User: An arginine sits on a strand of ribosome-binding factor A from Legionellales, at a site made of strands, helices and loops. What does a nanobody need to bind there?

The target is MSSSSKRVRRMADLIQREVSLILRQHVVDPRLQQLVITLVEMSPDLKSARILFTVPDAEMVDDVMQALTKASGFMRSQMAKTAELRYVPKLFFQYDAQLLQAERLSNLIDQVAPSAEQ

The starting nanobody is EVQLQASGGGFVQPGGSLRLSCAASGYDFSDAIMGWFRQAPGKEREFVSAIDLLLPDRTYYADSVKGRFTISRDNSKNTVYLQMNSLRAEDTATYYCAPAAPIGRGFGPKDYKYWGQGTQVTVSS

Co-folded model of the target and the binder:
Amino acid sequence: MSSSSKRVRRMADLIQREVSLILRQHVVDPRLQQLVITLVEMSPDLKSARILFTVPDAEMVDDVMQALTKASGFMRSQMAKTAELRYVPKLFFQYDAQLLQAERLSNLIDQVAPSAEQ
Amino acid sequence: EVQLQASGGGFVQPGGSLRLSCAASGYDFSDAIMGWFRQAPGKEREFVSAIDLLLPDRTYYADSVKGRFTISRDNSKNTVYLQMNSLRAEDTATYYCAPAAPIGRGFGPKDYKYWGQGTQVTVSS
Repeated sequence: MSSSSKRVRRMADLIQREVSLILRQHVVDPRLQQLVITLVEMSPDLKSARILFTVPDAEMVDDVMQALTKASGFMRSQMAKTAELRYVPKLFFQYDAQLLQAERLSNLIDQVAPSAEQ
Repeated sequence: EVQLQASGGGFVQPGGSLRLSCAASGYDFSDAIMGWFRQAPGKEREFVSAIDLLLPDRTYYADSVKGRFTISRDNSKNTVYLQMNSLRAEDTATYYCAPAAPIGRGFGPKDYKYWGQGTQVTVSS
């Protein structure tokens, strides 16, 4: 694994911490109060971040996505204030469905596409 | 406006091969999961395969196509490919590409507005 892979993982961890903090301390939208960030995946060039999240009820997902879209510019603005980021990546939010969680485990064990295990 | 165009379909005998292409204009693929879907006459659209363009070693296949179809991408051409080998009559369908989102144990289209005309694959002896 190259040093760029370690840099990508470190940046993903930083983004997860910063976005979680911003959502708790600076965003008051009630649709975002039950959201939990589960994982951040960074592009290798560090210009894009996919932020995976869960909510208590899958029916909330559309409303939460709409709220995150409205808050994205504010979140990037808050992230720009930290000295740890040279560039603030584009933020893409995605619901962390059961299939994606199972696929992360499968990719560690098996290269075949996920089967109907559940 | 975003346009996703599937191409590469055709008429082929059972056991044959085809390679489909999905090219996009006006869409930022940097975070997308791109999917292939198909629809035969009188049937529901179904998931075929998907590739994660942010993390490109992640690929997904419907059980009916595992081992026969291979999804891939060429970032230099902003194009996703579906290599279809060992084709069978039941693979006959119109094939579409679109951004995909997980649903249950497979994938569905993220937004139906990206569906183009598709490309016809006909497998017949």

Expert: Every structure and binding outcome here is predicted, with no measured affinity behind it. Numbering runs sequentially along each chain and follows no antibody scheme. The starting nanobody, our first incumbent, has no reliable placement on the target.

User: What do D31G and I103T do in the first round?

Expert: Predicted binding is greatly improved, and this becomes the incumbent. A defined complex appears, with the backbone of Gly31 in CDR1 hydrogen-bonded to target Arg50. Thr103 in CDR3 has no consistent partner, but neither substitution can be credited alone.

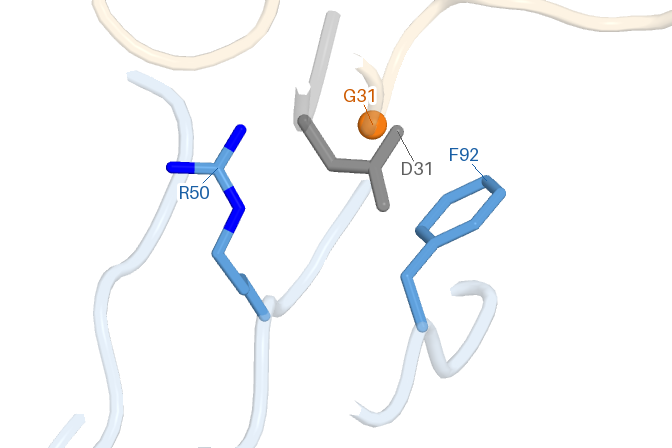
D31G is shown by target Arg50 and Phe92, with the old side chain gray, the new orange and target residues blue. Only one of the repeated predictions is pictured each time, with dashes for its possible hydrogen bonds; the text goes by what most predictions agree on, which may be fewer bonds.

User: What about L54I in CDR2?

Expert: Predicted binding is weaker. Leu54 rests against target Glu41, Ser43, Ser48 and Arg50. Isoleucine loses Glu41 and Ser48 and picks up target Phe92 as the binder moves. Branching nearer the backbone may suit this patch less well.

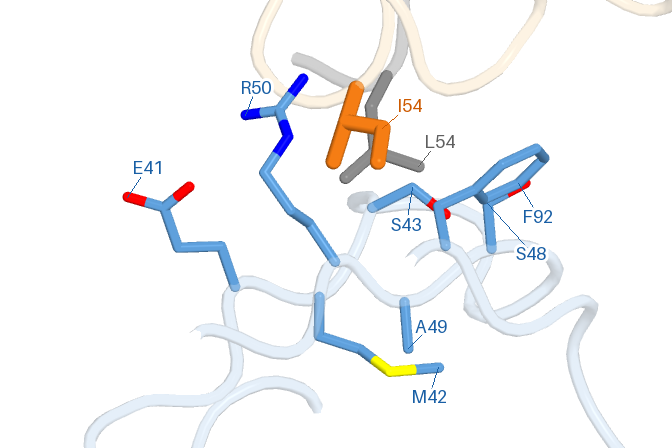
L54I is shown with target Glu41, Ser43, Ser48, Arg50 and Phe92.

User: And P102A in CDR3?

Expert: It scores below the incumbent. Pro102 grazes target Gln94, whereas alanine meets target Leu100 in an altered pose. Proline's rigidity may help shape the loop.

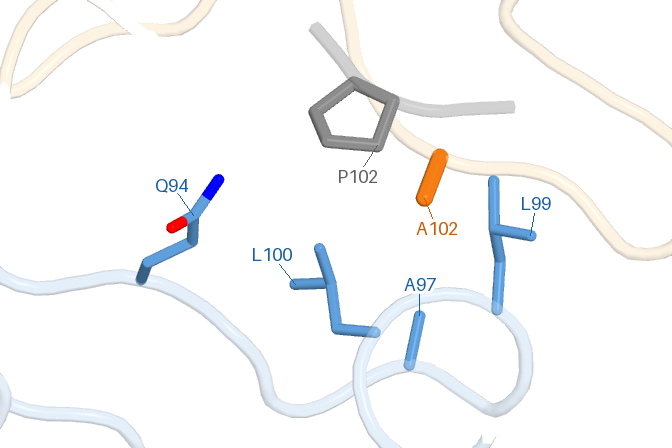
P102A appears near target Gln94, Ala97, Leu99 and Leu100.

User: How do S30A and L54N fare?

Expert: The pair is far less likely to bind, by the model, and has no dependable pose. Ser30 only brushes target Ser48 and Phe92, so putting a polar amide in place of the well-packed Leu54 is the likelier cause, though the round cannot separate them.

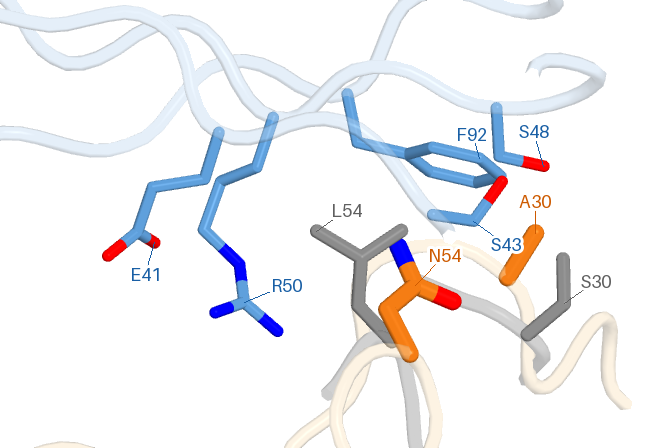
L54N and S30A are overlaid on the earlier pose by target Glu41, Ser43, Ser48, Arg50 and Phe92.

User: What comes of G31D with I33Q?

Expert: Predicted binding is sharply reduced. In the incumbent, Gly31 bonds to target Arg50 and Ile33 lightly touches it, but the variant cannot be placed with confidence. Either change could be responsible.

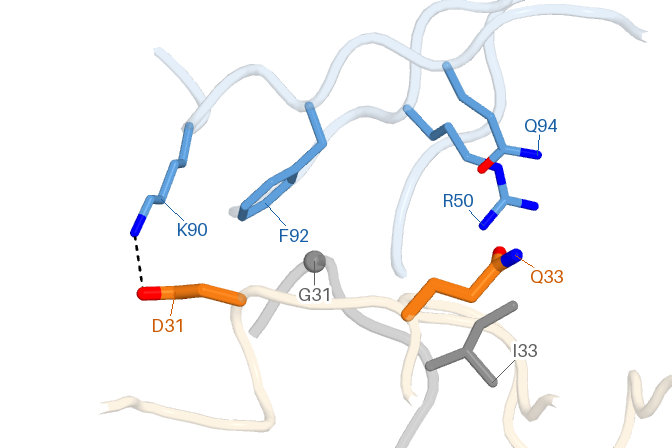
G31D and I33Q appear with target Arg50, Lys90, Phe92 and Gln94.

User: And L55I with A100L?

Expert: Predicted binding is stronger, and both are carried forward. Ile55 keeps leucine's contact with target Glu41. Binder Leu100 just reaches target Gln94 and Leu100, where alanine had no regular partner. The pose adjusts so that binder Pro56 meets target Pro44 and the backbones of Ala101 and Pro102 hydrogen-bond to target Gln94. These indirect gains may explain the result.

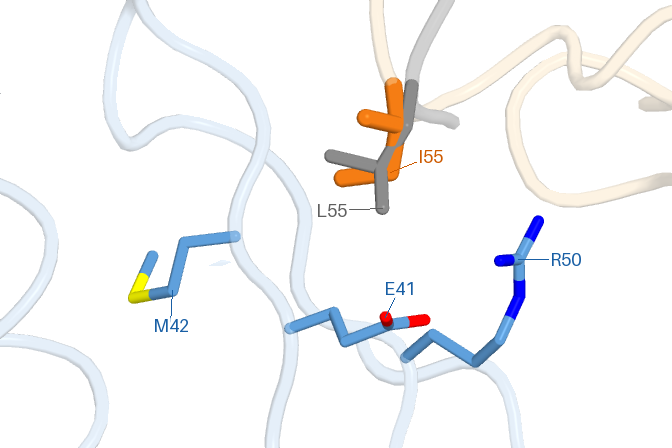
L55I is shown by target Glu41, Met42 and Arg50, with the old binder overlaid on the new pose.

User: What do L54Y and G108I give?

Expert: The predicted effect is strongly negative, with no credible complex. Tyrosine may be too bulky for Leu54's place against target Ser43 and Ser48. Gly108 has no lasting target contact, but isoleucine there could also distort CDR3.

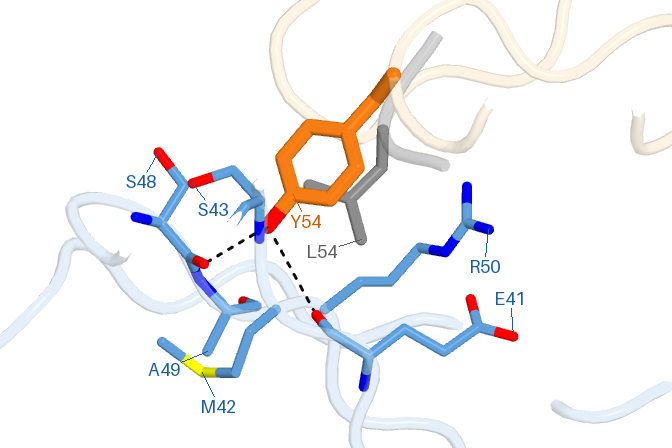
L54Y appears among target Glu41, Ser43, Ser48 and Arg50.

User: How about L54M and R58K?

Expert: Together they score below the incumbent. Met54 retains leucine's partners and adds target Ala49. Lys58 keeps arginine's salt bridge to target Glu41 and avoids its closeness to the positive target Arg50. The contacts do not explain the decline.

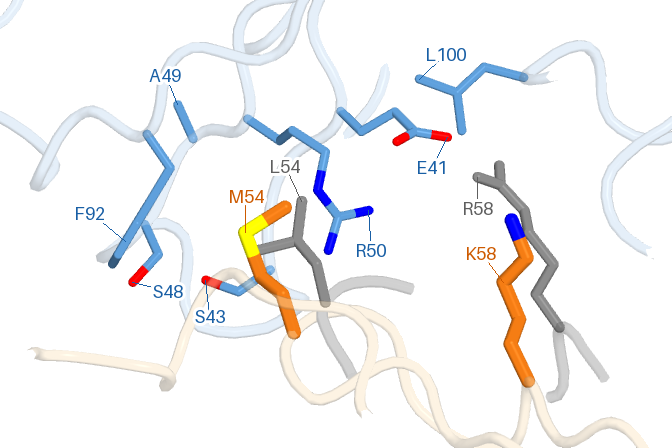
L54M and R58K are shown with target Glu41, Ser43, Ser48, Ala49 and Arg50.

User: What happens with P56M and L100W?

Expert: Predicted binding is much weaker. Met56 gives up proline's contact with target Pro44. Trp100 lies against target Leu100, but the binder moves, losing the backbone bonds to target Gln94 and the contact between Pro102 and target Met65. The large ring, the missing proline or both may displace the loops.

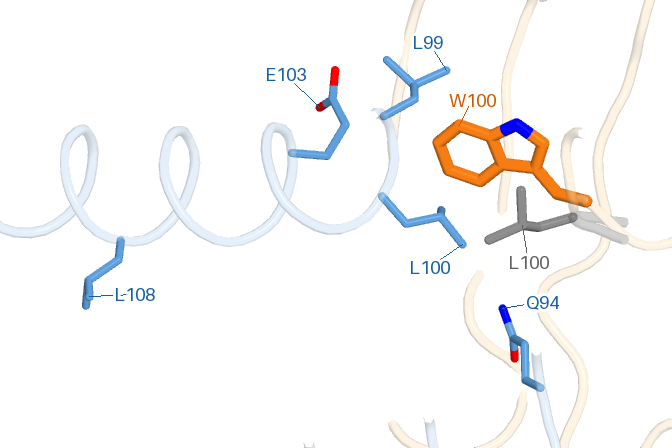
L100W appears with target Gln94, Leu99, Leu100, Glu103 and Leu108.

User: And a round with G31D and G108E?

Expert: Predicted binding is reduced. Asp31 keeps the backbone bond to target Arg50 and adds contact with target Phe92, so that bond does not require glycine. Glu108, like the glycine it replaces, finds no stable partner. The cost may lie elsewhere: binder Asp28 leaves target Phe92, and binder Leu54 leaves target Ser48.

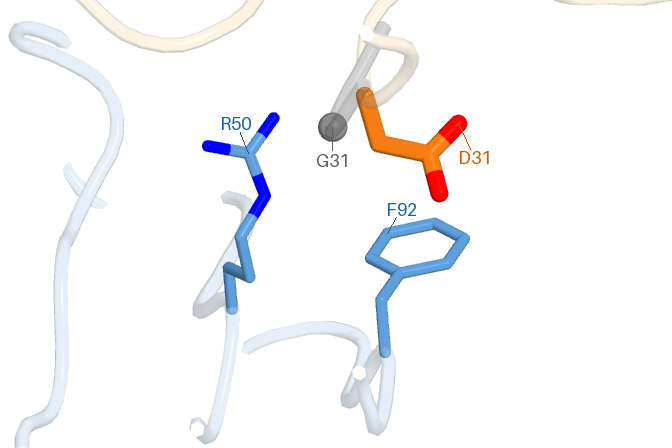
G31D is shown beside target Arg50 and Phe92.

User: What does S30D do?

Expert: Predicted binding is essentially unchanged, so the incumbent stays. Where serine skims target Ser48 and Phe92, aspartate lies against Phe92 and forms a salt bridge with target Lys90. Binder Ile33 also settles against target Arg50. The cost of stripping water from the charges may cancel these gains.

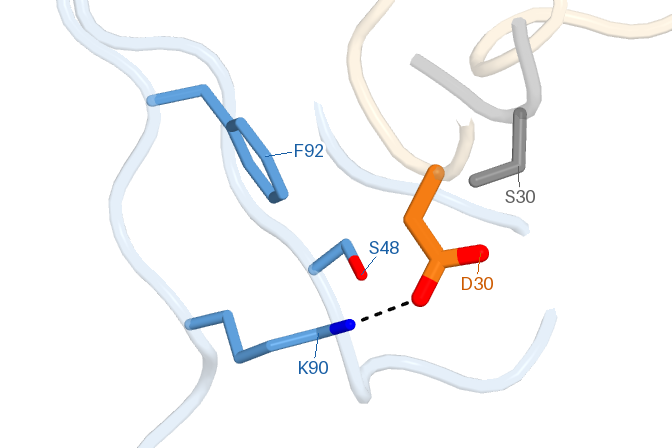
S30D appears with target Ser48, Lys90 and Phe92.

User: How do L100A and P102Y fare?

Expert: This variant is less likely to bind, by the model. Pro102 contacts target Met65 and hydrogen-bonds through its backbone to target Gln94 and Tyr95. Tyrosine trades all that for target Leu100, while Ala100 loses leucine's light contacts. In the changed pose, binder Ile55, Ala101 and Thr103 also part from target Glu41, Gln94 and Val61, respectively, which suggests a broadly poorer fit.

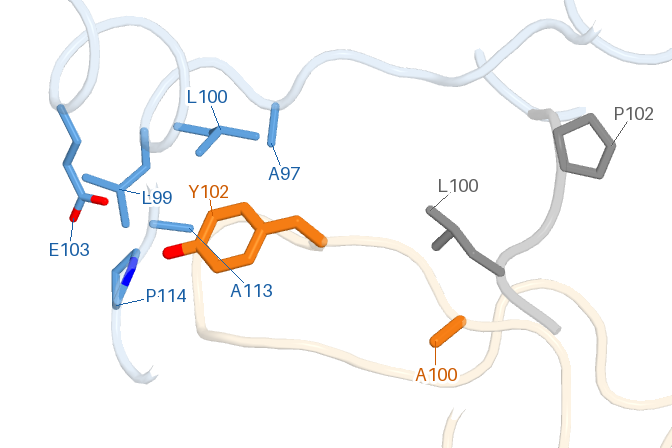
P102Y and L100A are shown by target Ala97, Leu99, Leu100 and Glu103, with the old binder overlaid on the new pose.

User: What about D52S in CDR2?

Expert: It scores far below the incumbent. Asp52 forms a salt bridge with target Arg50, although it sits near the similarly charged target Glu41. Serine offers Arg50 only a hydrogen bond. Binder Ala32 gains a backbone bond to Arg50 and binder Arg58 no longer crowds that charge, yet neither compensates. This single substitution suggests that the charge pairing matters greatly.

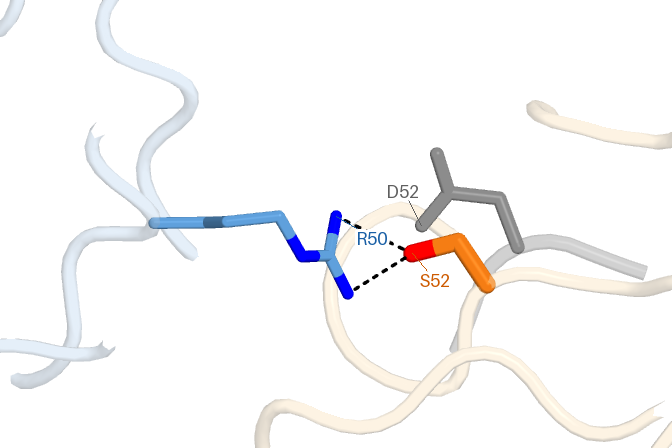
D52S is shown beside target Arg50.

User: And Y112F in CDR3?

Expert: The predicted effect is positive, making this the incumbent. Neither ring contacts the target consistently, and binder Asp28 loses its contact with target Phe92. The contacts leave the benefit of removing the hydroxyl unexplained.

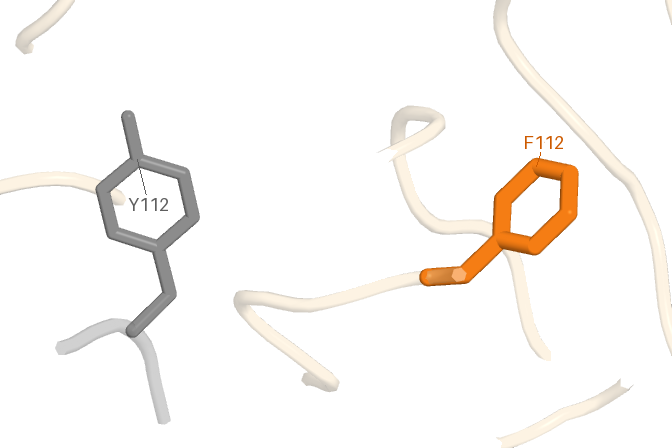
Y112F is shown with the old binder overlaid on the new pose and no target residue near enough to draw.

User: What do I33A and G104R give?

Expert: Predicted binding is greatly reduced. Ala33 loses isoleucine's faint contact with target Arg50. Gly104 brushes target Gln94, Tyr95 and Ala97, while arginine reaches only Ala97. As the binder moves, Pro102 gains contact with target Gln94, but Ala101 loses its bond there, Pro56 leaves target Pro44 and framework Tyr60 leaves target Glu103. Either substitution might reshape its loop.

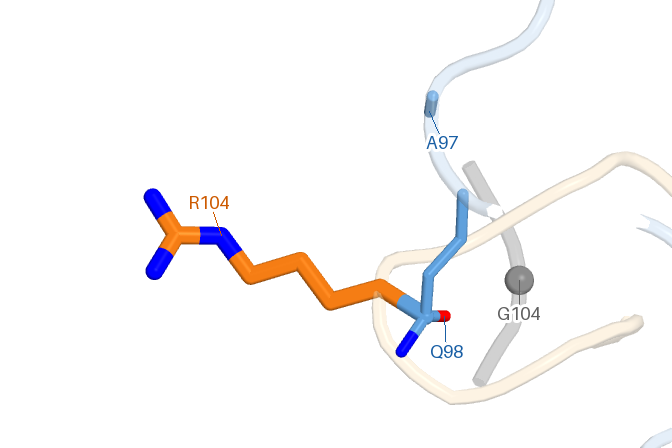
G104R is shown by target Ala97 and Gln98, with the old binder overlaid on the new pose.

User: How about G31R with G104D?

Expert: Predicted binding is far weaker, and no trustworthy pose emerges. Both glycines lie close to the target, where side chains may not fit easily, and Arg31 would bring positive charge near target Arg50.

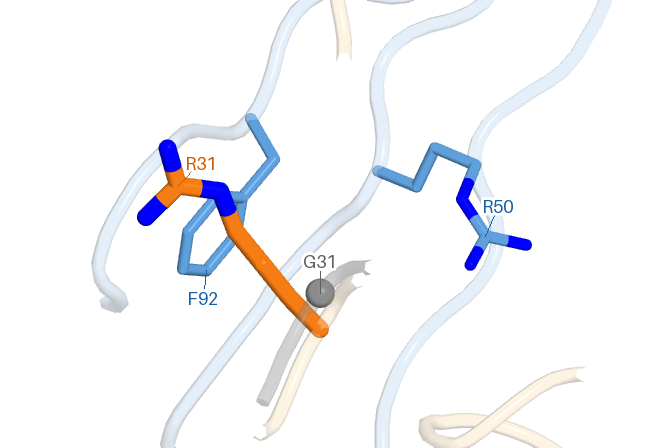
G31R is overlaid on the earlier pose beside target Arg50 and Phe92.

User: What happens with G31I and I33L?

Expert: The pair scores far below the incumbent. Ile31 preserves the backbone bond to target Arg50 and meets target Phe92, while Leu33 loses the light touch on Arg50. The binder repositions, bringing its Leu100 against target Leu108 but separating Pro56, Tyr60 and Ala101 from target Pro44, Glu103 and Gln94. Changes in CDR1 seem able to unsettle distant contacts.

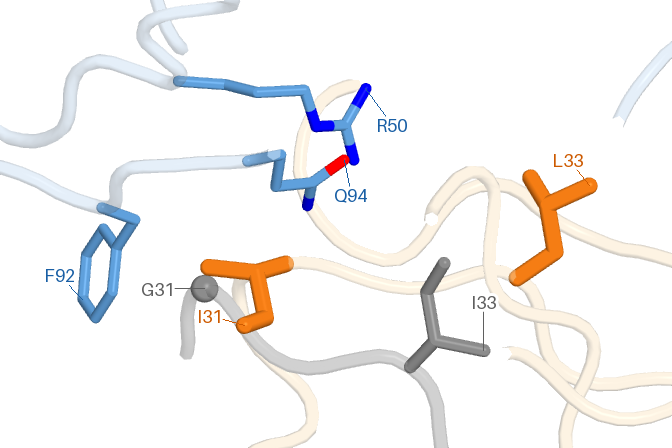
G31I and I33L appear with target Arg50, Phe92 and Gln94.

User: And G31A with D52G?

Expert: This variant is much less likely to bind, by the model, and has no reliable placement. Both original residues engage target Arg50. Losing the Asp52 salt bridge could suffice, judging from D52S, so alanine's share is unknown.

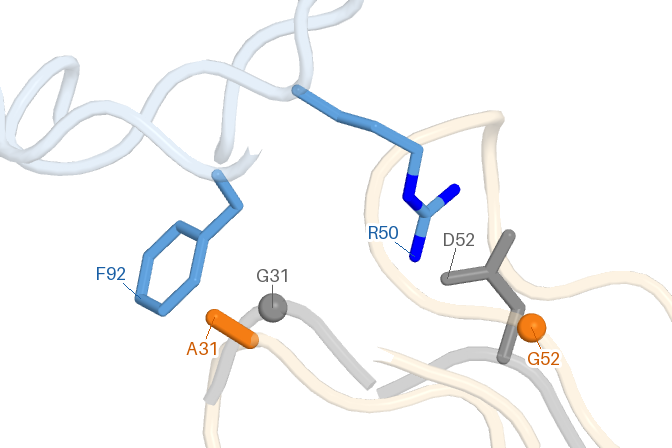
G31A and D52G are overlaid on the earlier pose by target Arg50 and Phe92.

User: Which design is best overall?

Expert: The one carrying D31G, L55I, A100L, I103T and Y112F. Its predicted binding is far stronger than that of the start, and its interface is modelled with confidence.

Its sequence is EVQLQASGGGFVQPGGSLRLSCAASGYDFSGAIMGWFRQAPGKEREFVSAIDLLIPDRTYYADSVKGRFTISRDNSKNTVYLQMNSLRAEDTATYYCAPLAPTGRGFGPKDFKYWGQGTQVTVSS

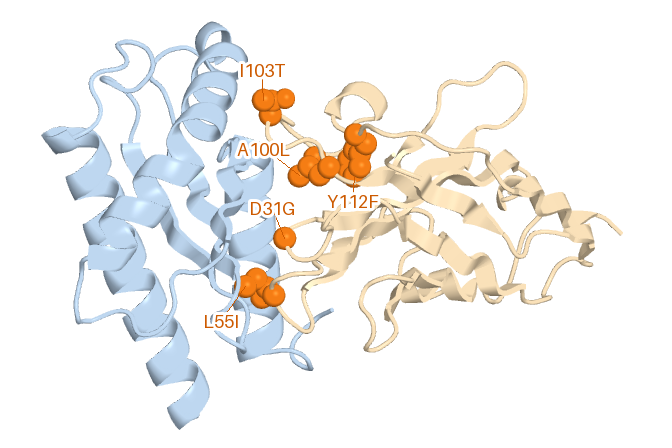
The whole complex shows the target in pale blue and the binder in pale orange, with side chains that differ from the start as orange spheres.

User: What does this target want from a binder?

Expert: The predictions favor surrounding target Arg50 with an aspartate at binder position 52, a leucine at 54 and a backbone hydrogen bond from 31. Glycine looks preferable at 31 and isoleucine at 33, although neither is ever changed alone. Binder Asp28 and Arg58 add salt bridges to target Lys90 and Glu41, while Ile55 and Pro56 offer nonpolar surfaces to target Glu41 and Pro44.

In CDR3, they favor backbone bonds from Ala101 and Pro102 to target Gln94, and from Pro102 to target Tyr95. Around these, Pro102 and Thr103 cover target Met65, Arg105 bonds to the backbone of target Ala58, and the hydrophobic binder Leu100 and Phe107 meet target Leu100. Phenylalanine is preferred to tyrosine at 112, for no evident reason.

They disfavor removing the charge at 52 or replacing Leu54 or Pro102. Less certainly, since the substitutions come in pairs, they disfavor charge at 104, tryptophan at 100 and replacing Pro56 or Gly108. An added contact, even a salt bridge, need not improve predicted binding, especially when existing contacts are displaced.